# Editing a minibinder against PhnH

The target is the phosphonate C-P lyase system protein PhnH, from Gammaproteobacteria: MTTTAQTVTAVALDGLCDGFADSTHQAQQVFRRVLAAMAEPGTVHSLEPGNAPAPLSSAAYQICLALLDQETPLWLQPELASAAVVNSLRFHCGCGIAHRSDKAAFALITANGDCSLAAFNQGTFEYPDRSATVIVEVRGLDAERGENCGEERSELVLEGPGIRQQRRVRIDGFDAGWMQRLADNHASFPCGVDLILTCGNQLMALPRTTRATLIGQEH

The starting minibinder is: MSREEEKEELKEILREELEELVEIVSRLAGADREELEELLEEVIESGFDLGPAAEFLAKAGEYGFEAGINLSFFWRFFKRIYPLMN

Every structure and binding effect here comes from computer prediction rather than laboratory measurement.

## I13L/I69W

Would you estimate that I13L/I69W improves, impairs or maintains binding? It is predicted to impair it, so the starting design remains the incumbent, the best so far.

In the binder's first helix, Leu13 keeps target Gln28 but loses Thr24 and His25, and binder Glu9 loses its hydrogen bond to that histidine. Loop residue Trp69 still rests against target Met38 and Ala39, adding a hydrogen bond to the Met38 backbone. The first helix's losses may outweigh that gain.

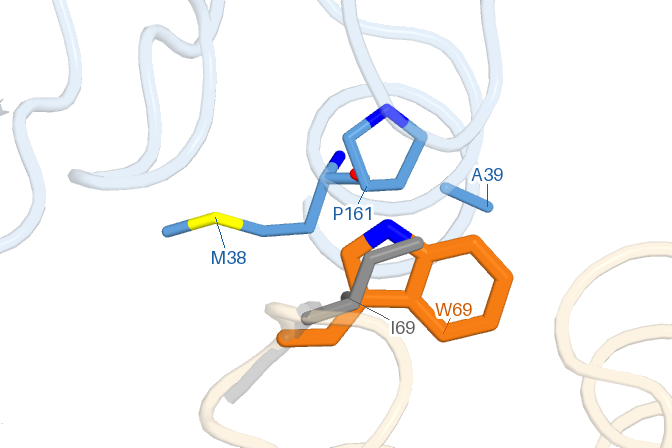
I69W, with the old side chain in gray, the new in orange, and target Met38, Ala39 and Pro161 in blue. In every panel, a dashed line is a polar contact in that particular model; the discussion ignores those that don't recur across predictions.

## R76A/R80N

What is your verdict on R76A/R80N: help, hindrance or neither? A predicted hindrance, and the pair is dropped.

Both edits shorten arginines in the binder's fourth helix. Ala76 gives up salt bridges to target Asp69 and Glu71, while Asn80 bonds to the backbone of target Ala66 but no longer Leu65. Long, positive side chains probably suit this acidic loop better.

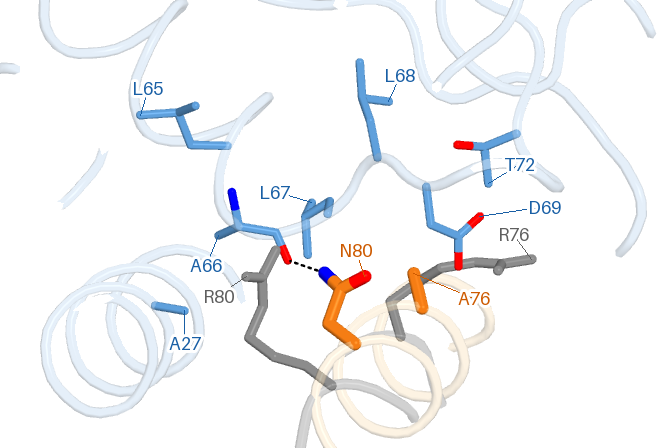
R76A/R80N beside target Leu65, Ala66, Leu67 and Asp69.

## E9L/I13N/I24M/I81T

Does E9L/I13N/I24M/I81T favour binding or disfavour it? The prediction strongly disfavours it, and the incumbent stays.

Beforehand, binder Glu9 hydrogen-bonds to target His25, Ile13 and Ile81 touch target Thr24, and Ile24 meets target Leu35. The edited binder cannot be placed reliably, so there are no new contacts to explain the drop.

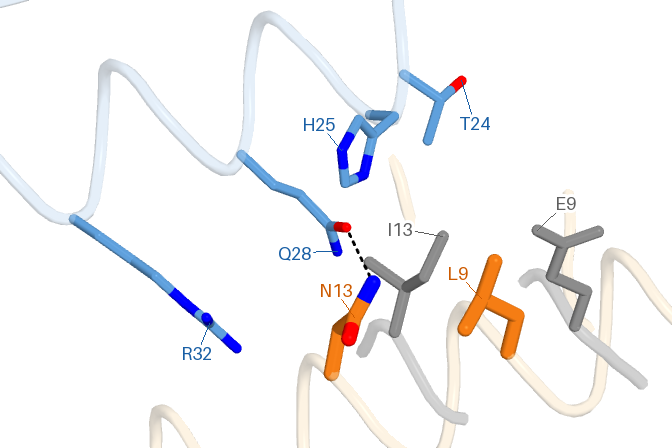
E9L and I13N with target Thr24, His25, Gln28 and Arg32.

## I13N/F77W

Should you worry that I13N/F77W might wreck binding? No, predicted binding barely moves, though neither edit is kept.

Binder Asn13 hydrogen-bonds to target Gln28, and Trp77 covers target Ala27, Gln28 and Phe31 as Phe77 does. This patch seems to accept a larger aromatic ring.

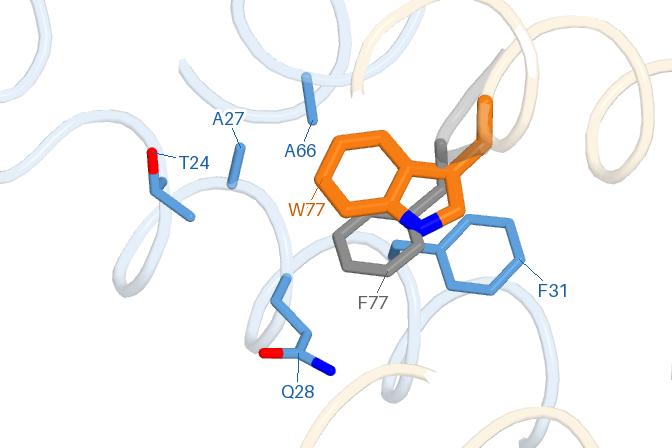
F77W beside target Ala27, Gln28 and Phe31.

## P83R/L84K

Is P83R/L84K likely to improve, impair or maintain binding? It is expected to improve it, and this design becomes the incumbent.

Near the end of the binder's fourth helix, Pro83 has no lasting contact and Leu84 only grazes target Thr24. Now Arg83 forms a salt bridge with target Glu71, and Lys84 hydrogen-bonds to target Ser23 and Thr24. Binder Arg76 loses its salt bridges, but matching polar side chains to a polar surface apparently more than compensates.

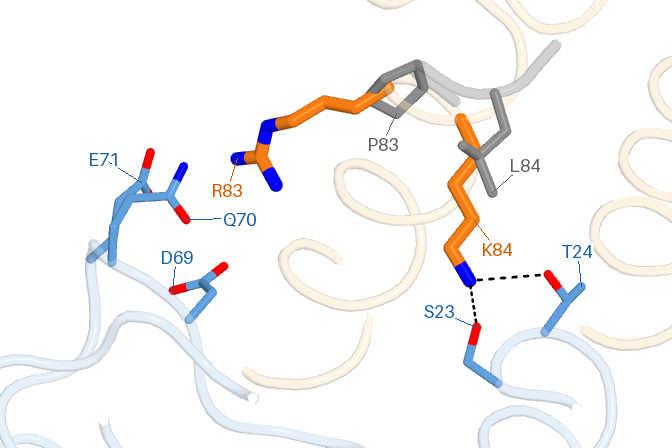
P83R/L84K with target Ser23, Thr24, Asp69 and Glu71.

## E17L

Would you call E17L a help, a hindrance or neither? Neither, by the prediction, so the binder keeps Glu17.

Leucine lies against target Gln28 and Arg32 but cannot make glutamate's hydrogen bond or salt bridge. Binder Glu20 takes over the bridge to Arg32, which may cushion the loss.

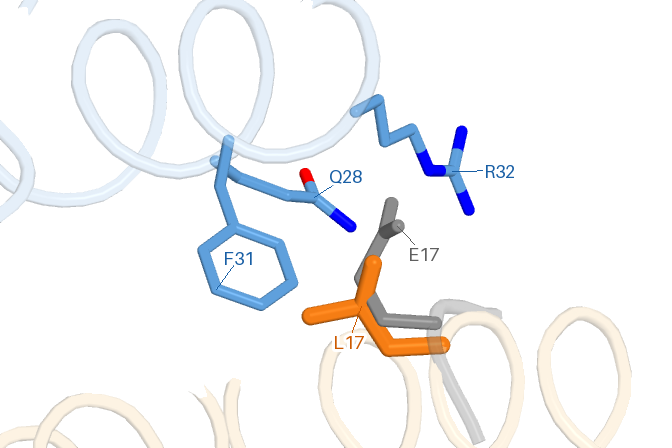
E17L beside target Gln28, Phe31 and Arg32.

## E9W/E20D/R27M/I81V

Is binding favoured or disfavoured by E9W/E20D/R27M/I81V? Disfavoured in the model, and the edits are set aside.

Binder Trp9 leans on target Thr24 and His25 without glutamate's hydrogen bond. Met27 forfeits a salt bridge to target Glu40, while Asp20 and Val81 find no steady partner. The lost polar pairings are a plausible cost, though no edit is tested alone.

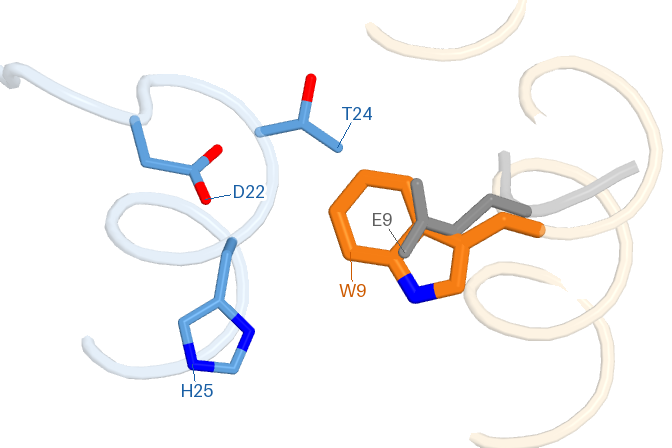
E9W with target Asp22, Thr24 and His25.

## L28F/R83L

Is there reason to fear L28F/R83L? No, it seems to leave predicted binding alone, and the incumbent stands.

Binder Phe28 keeps leucine's contact with target Ala39 and also reaches Glu40, whereas Leu83 abandons the salt bridge to target Glu71. The changes may cancel, or each may matter little.

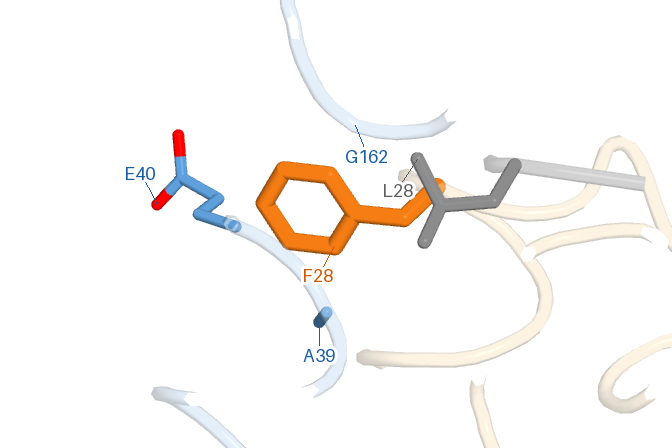
L28F beside target Ala39, Glu40 and Gly162.

## I13P/S72R

Do you expect I13P/S72R to improve, impair or maintain binding? It is predicted to maintain it, and is not carried forward.

Binder position 13 switches from target Gln28 to Thr24, and binder Glu9 lets go of target His25. Where Ser72 only brushes target Asp129, Arg72 presses against it and the like-charged target Arg130. Proline in a helix and neighbouring positive charges are usually costly, and the contacts do not clearly explain the tolerance.

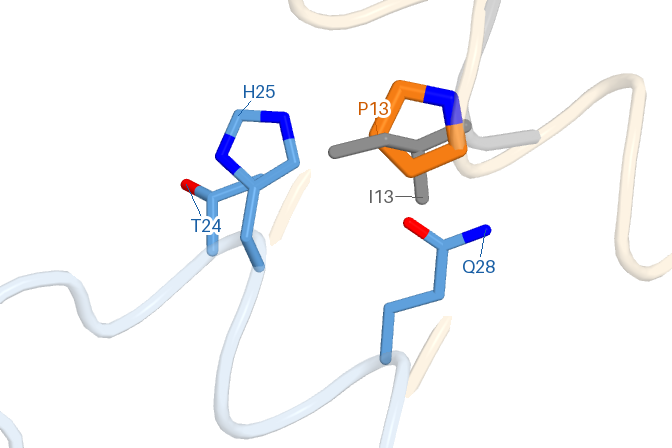
I13P with target Thr24, His25 and Gln28.

## R27H/F65Q/R80N/K84V

How do you judge R27H/F65Q/R80N/K84V: help, hindrance or neither? A large predicted hindrance, so nothing is kept.

Phe65, in the binder's third helix, sits among target Pro128, Asp129, Phe189 and Arg208; glutamine retains only Pro128. The other edits remove the salt bridge to target Glu40 and hydrogen bonds to target Leu65, Ala66, Ser23 and Thr24. Loosening several anchors together probably explains the size of the fall.

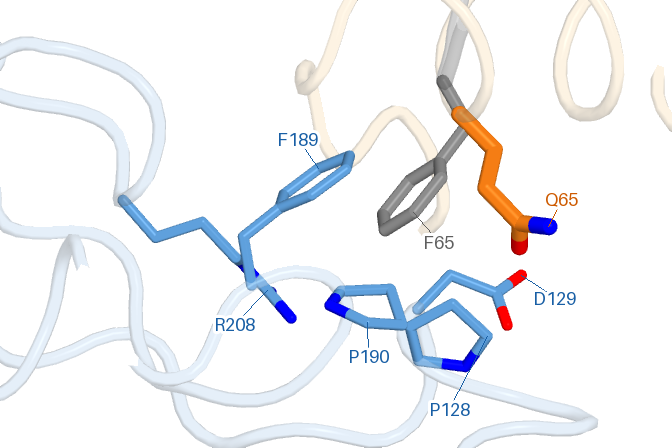
F65Q beside target Pro128, Asp129, Phe189 and Arg208.

## F73L/I81Q

Does F73L/I81Q work for binding or against it? Neither, the model suggests, and the incumbent is unchanged.

Binder Phe73 touches target Phe31, Val34 and Leu35, while Leu73 meets target Phe106 instead, perhaps an even hydrophobic trade. Binder Gln81 loses only a glancing contact with target Thr24.

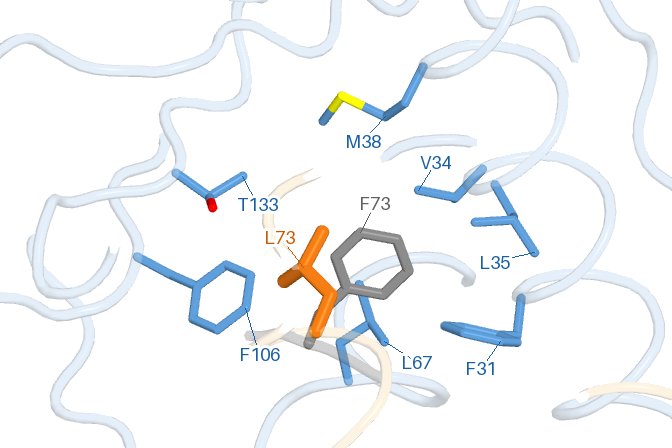
F73L among target Phe31, Val34, Leu35 and Phe106.

## E20N

Should E20N make you nervous about binding? No, it is predicted to enhance it, and it joins the incumbent.

In the binder's first helix, Glu20 rests against target Arg32, whereas the shorter, neutral Asn20 only skims target Arg32 and Leu35. The gain belongs to this edit alone, but the contacts do not explain it.

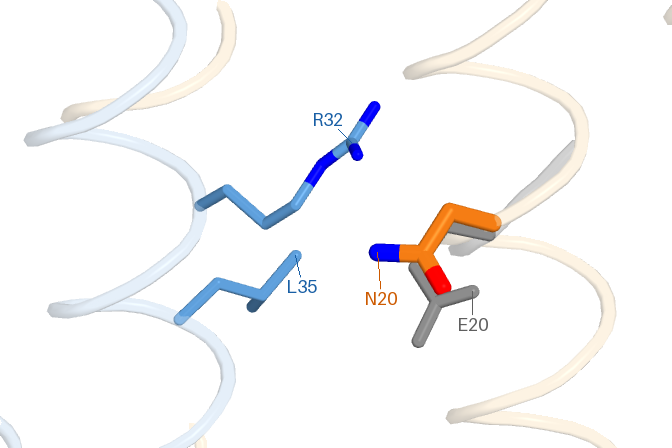
E20N with target Arg32 and Leu35.

## I13Y/F74L

What is your estimate for I13Y/F74L: stronger, weaker or unchanged binding? Far weaker, as computed, and the pair is discarded.

Binder Tyr13 trades target Gln28 for Thr24, and its neighbours Glu9 and Glu16 lose their hydrogen bonds to the target. Binder Leu74 loses the ring's contacts with target Phe31 and Leu35. Crowding at position 13, a hydrophobic gap at 74, or both could be responsible.

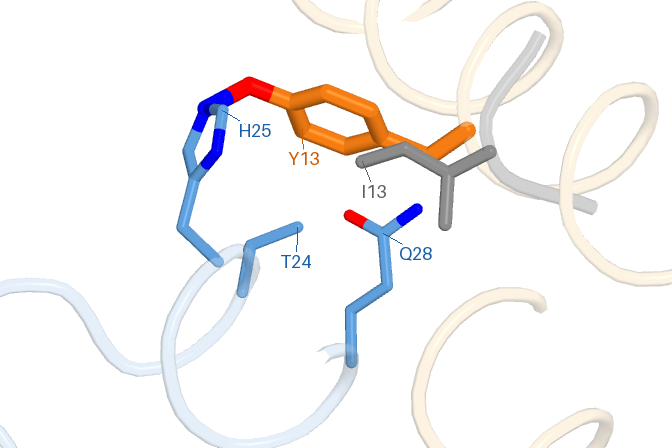
I13Y beside target Thr24, His25 and Gln28.

## L71I/F73L

Is L71I/F73L a help, a hindrance or neither? A predicted help, making this design the incumbent.

Binder Leu73 again settles against target Phe106, and position 71 shifts its faint contact from target Leu35 to Asp129. Elsewhere, binder Phe65 gains target Pro190 and binder Ile69 gains target Leu35, suggesting a snugger fit. F73L brought no gain alongside I81Q on an earlier incumbent, so it cannot take sole credit.

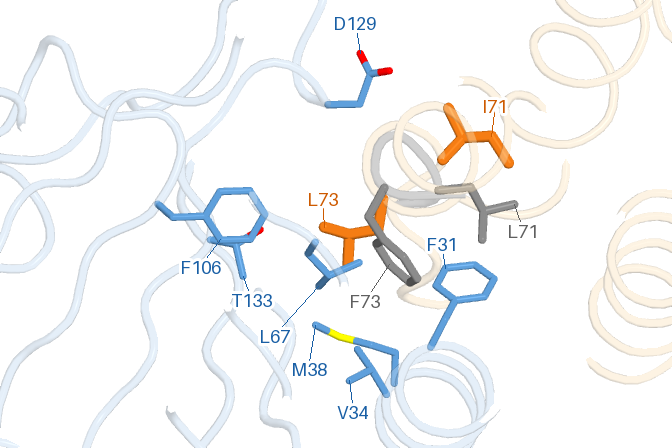
L71I/F73L with target Phe31, Met38, Phe106 and Asp129.

## S26R/L28A/F65E/R83N

Would S26R/L28A/F65E/R83N favour or disfavour binding? It heavily disfavours it in the model, so the incumbent holds.

Binder Glu65 hardly reaches target Pro128, Phe189 and Pro190, a nonpolar patch that probably prefers a ring to a charge. Ala28 loses target Ala39, and Asn83 loses salt bridges to target Asp69 and Glu71, so the cost may be shared. Binder position 26 has no stable contact either way.

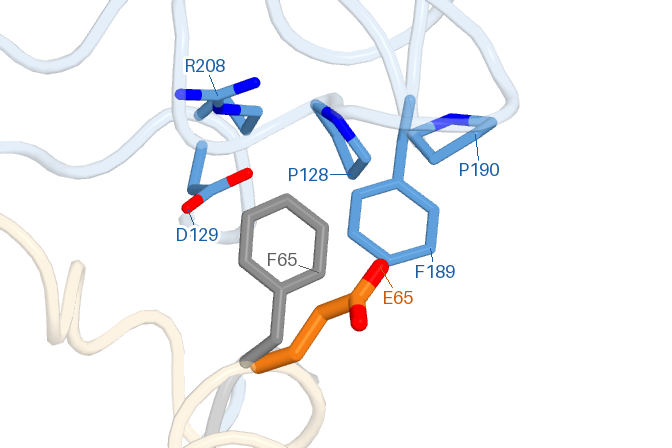
F65E beside target Pro128, Phe189 and Pro190.

## I69H/F77V

Is concern about I69H/F77V warranted? Yes, binding is predicted to worsen greatly, and both edits are dropped.

In the incumbent, Ile69 covers target Leu35, Met38 and Ala39, and Phe77 covers target Ala27, Gln28 and Phe31. The edited design has no dependable placement. A more polar residue at 69 and a smaller one at 77 may undermine packing along this target helix.

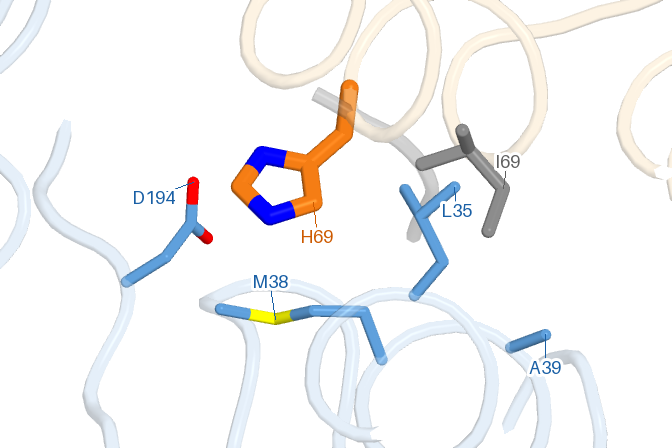
I69H with target Leu35, Met38, Ala39 and Asp194.

## I13V/L21F/K79R/R80K

Will I13V/L21F/K79R/R80K improve, impair or maintain binding? It is predicted to improve it, and all four edits are kept.

Binder Phe21 reaches target Leu35, where the incumbent's Leu21 has no steady contact. Lys80 retains the hydrogen bond to the backbone of target Leu65, exchanges that to Ala66 for Leu68, and lies along Ala66 and Leu67. Val13 keeps target Gln28, and Arg79 preserves the salt bridge to target Glu71. Fuller hydrophobic packing and a better fit to the loop may both contribute.

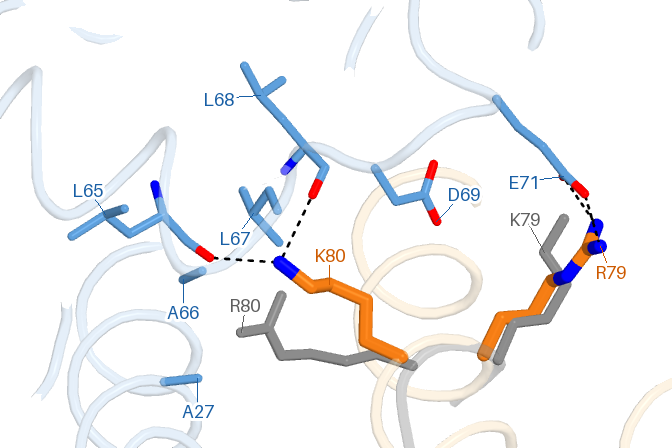
K79R and R80K beside target Leu65, Ala66, Leu68 and Glu71.

## What PhnH wants from a binder

The best design carries I13V/E20N/L21F/L71I/F73L/K79R/R80K/P83R/L84K and is predicted to bind far better than the start, with a confidently modelled interface: MSREEEKEELKEVLREELENFVEIVSRLAGADREELEELLEEVIESGFDLGPAAEFLAKAGEYGFEAGINISLFWRFFRKIYRKMN

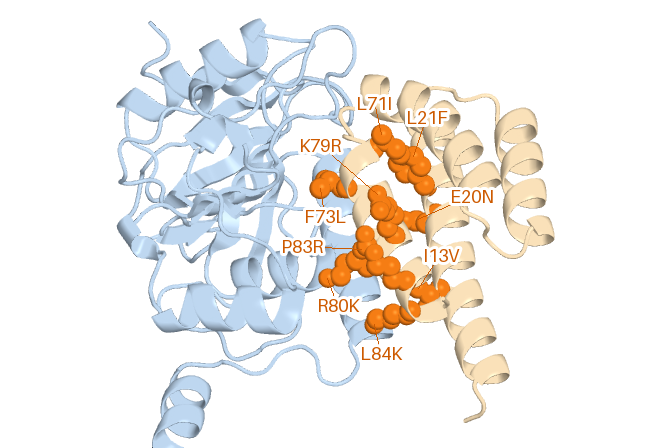
The final complex, with the target pale blue, the binder pale orange and side chains that differ from the start as orange spheres.

The predictions favour a hydrophobic centre, with binder Phe21, Ile69, Phe74 and an aromatic residue at 77 along the target helix from Ala27 to Ala39. Beside it, binder Leu73 meets target Phe106, and binder Phe65 covers target Pro128, Phe189 and Pro190.

Around the edge they favour long, positive binder side chains: 79 and 83 for the target's acidic Asp69–Glu71 stretch, 80 for the nearby backbone, 84 for target Ser23 and Thr24, and 27 for target Glu40. At binder position 20, asparagine is preferred to glutamate.

They disfavour designs that put polar residues at binder positions 65 or 69, shrink the rings at 74 or 77, or strip several positive side chains at once. Most of this evidence comes from combined edits, so it supports the overall pattern more firmly than any single position.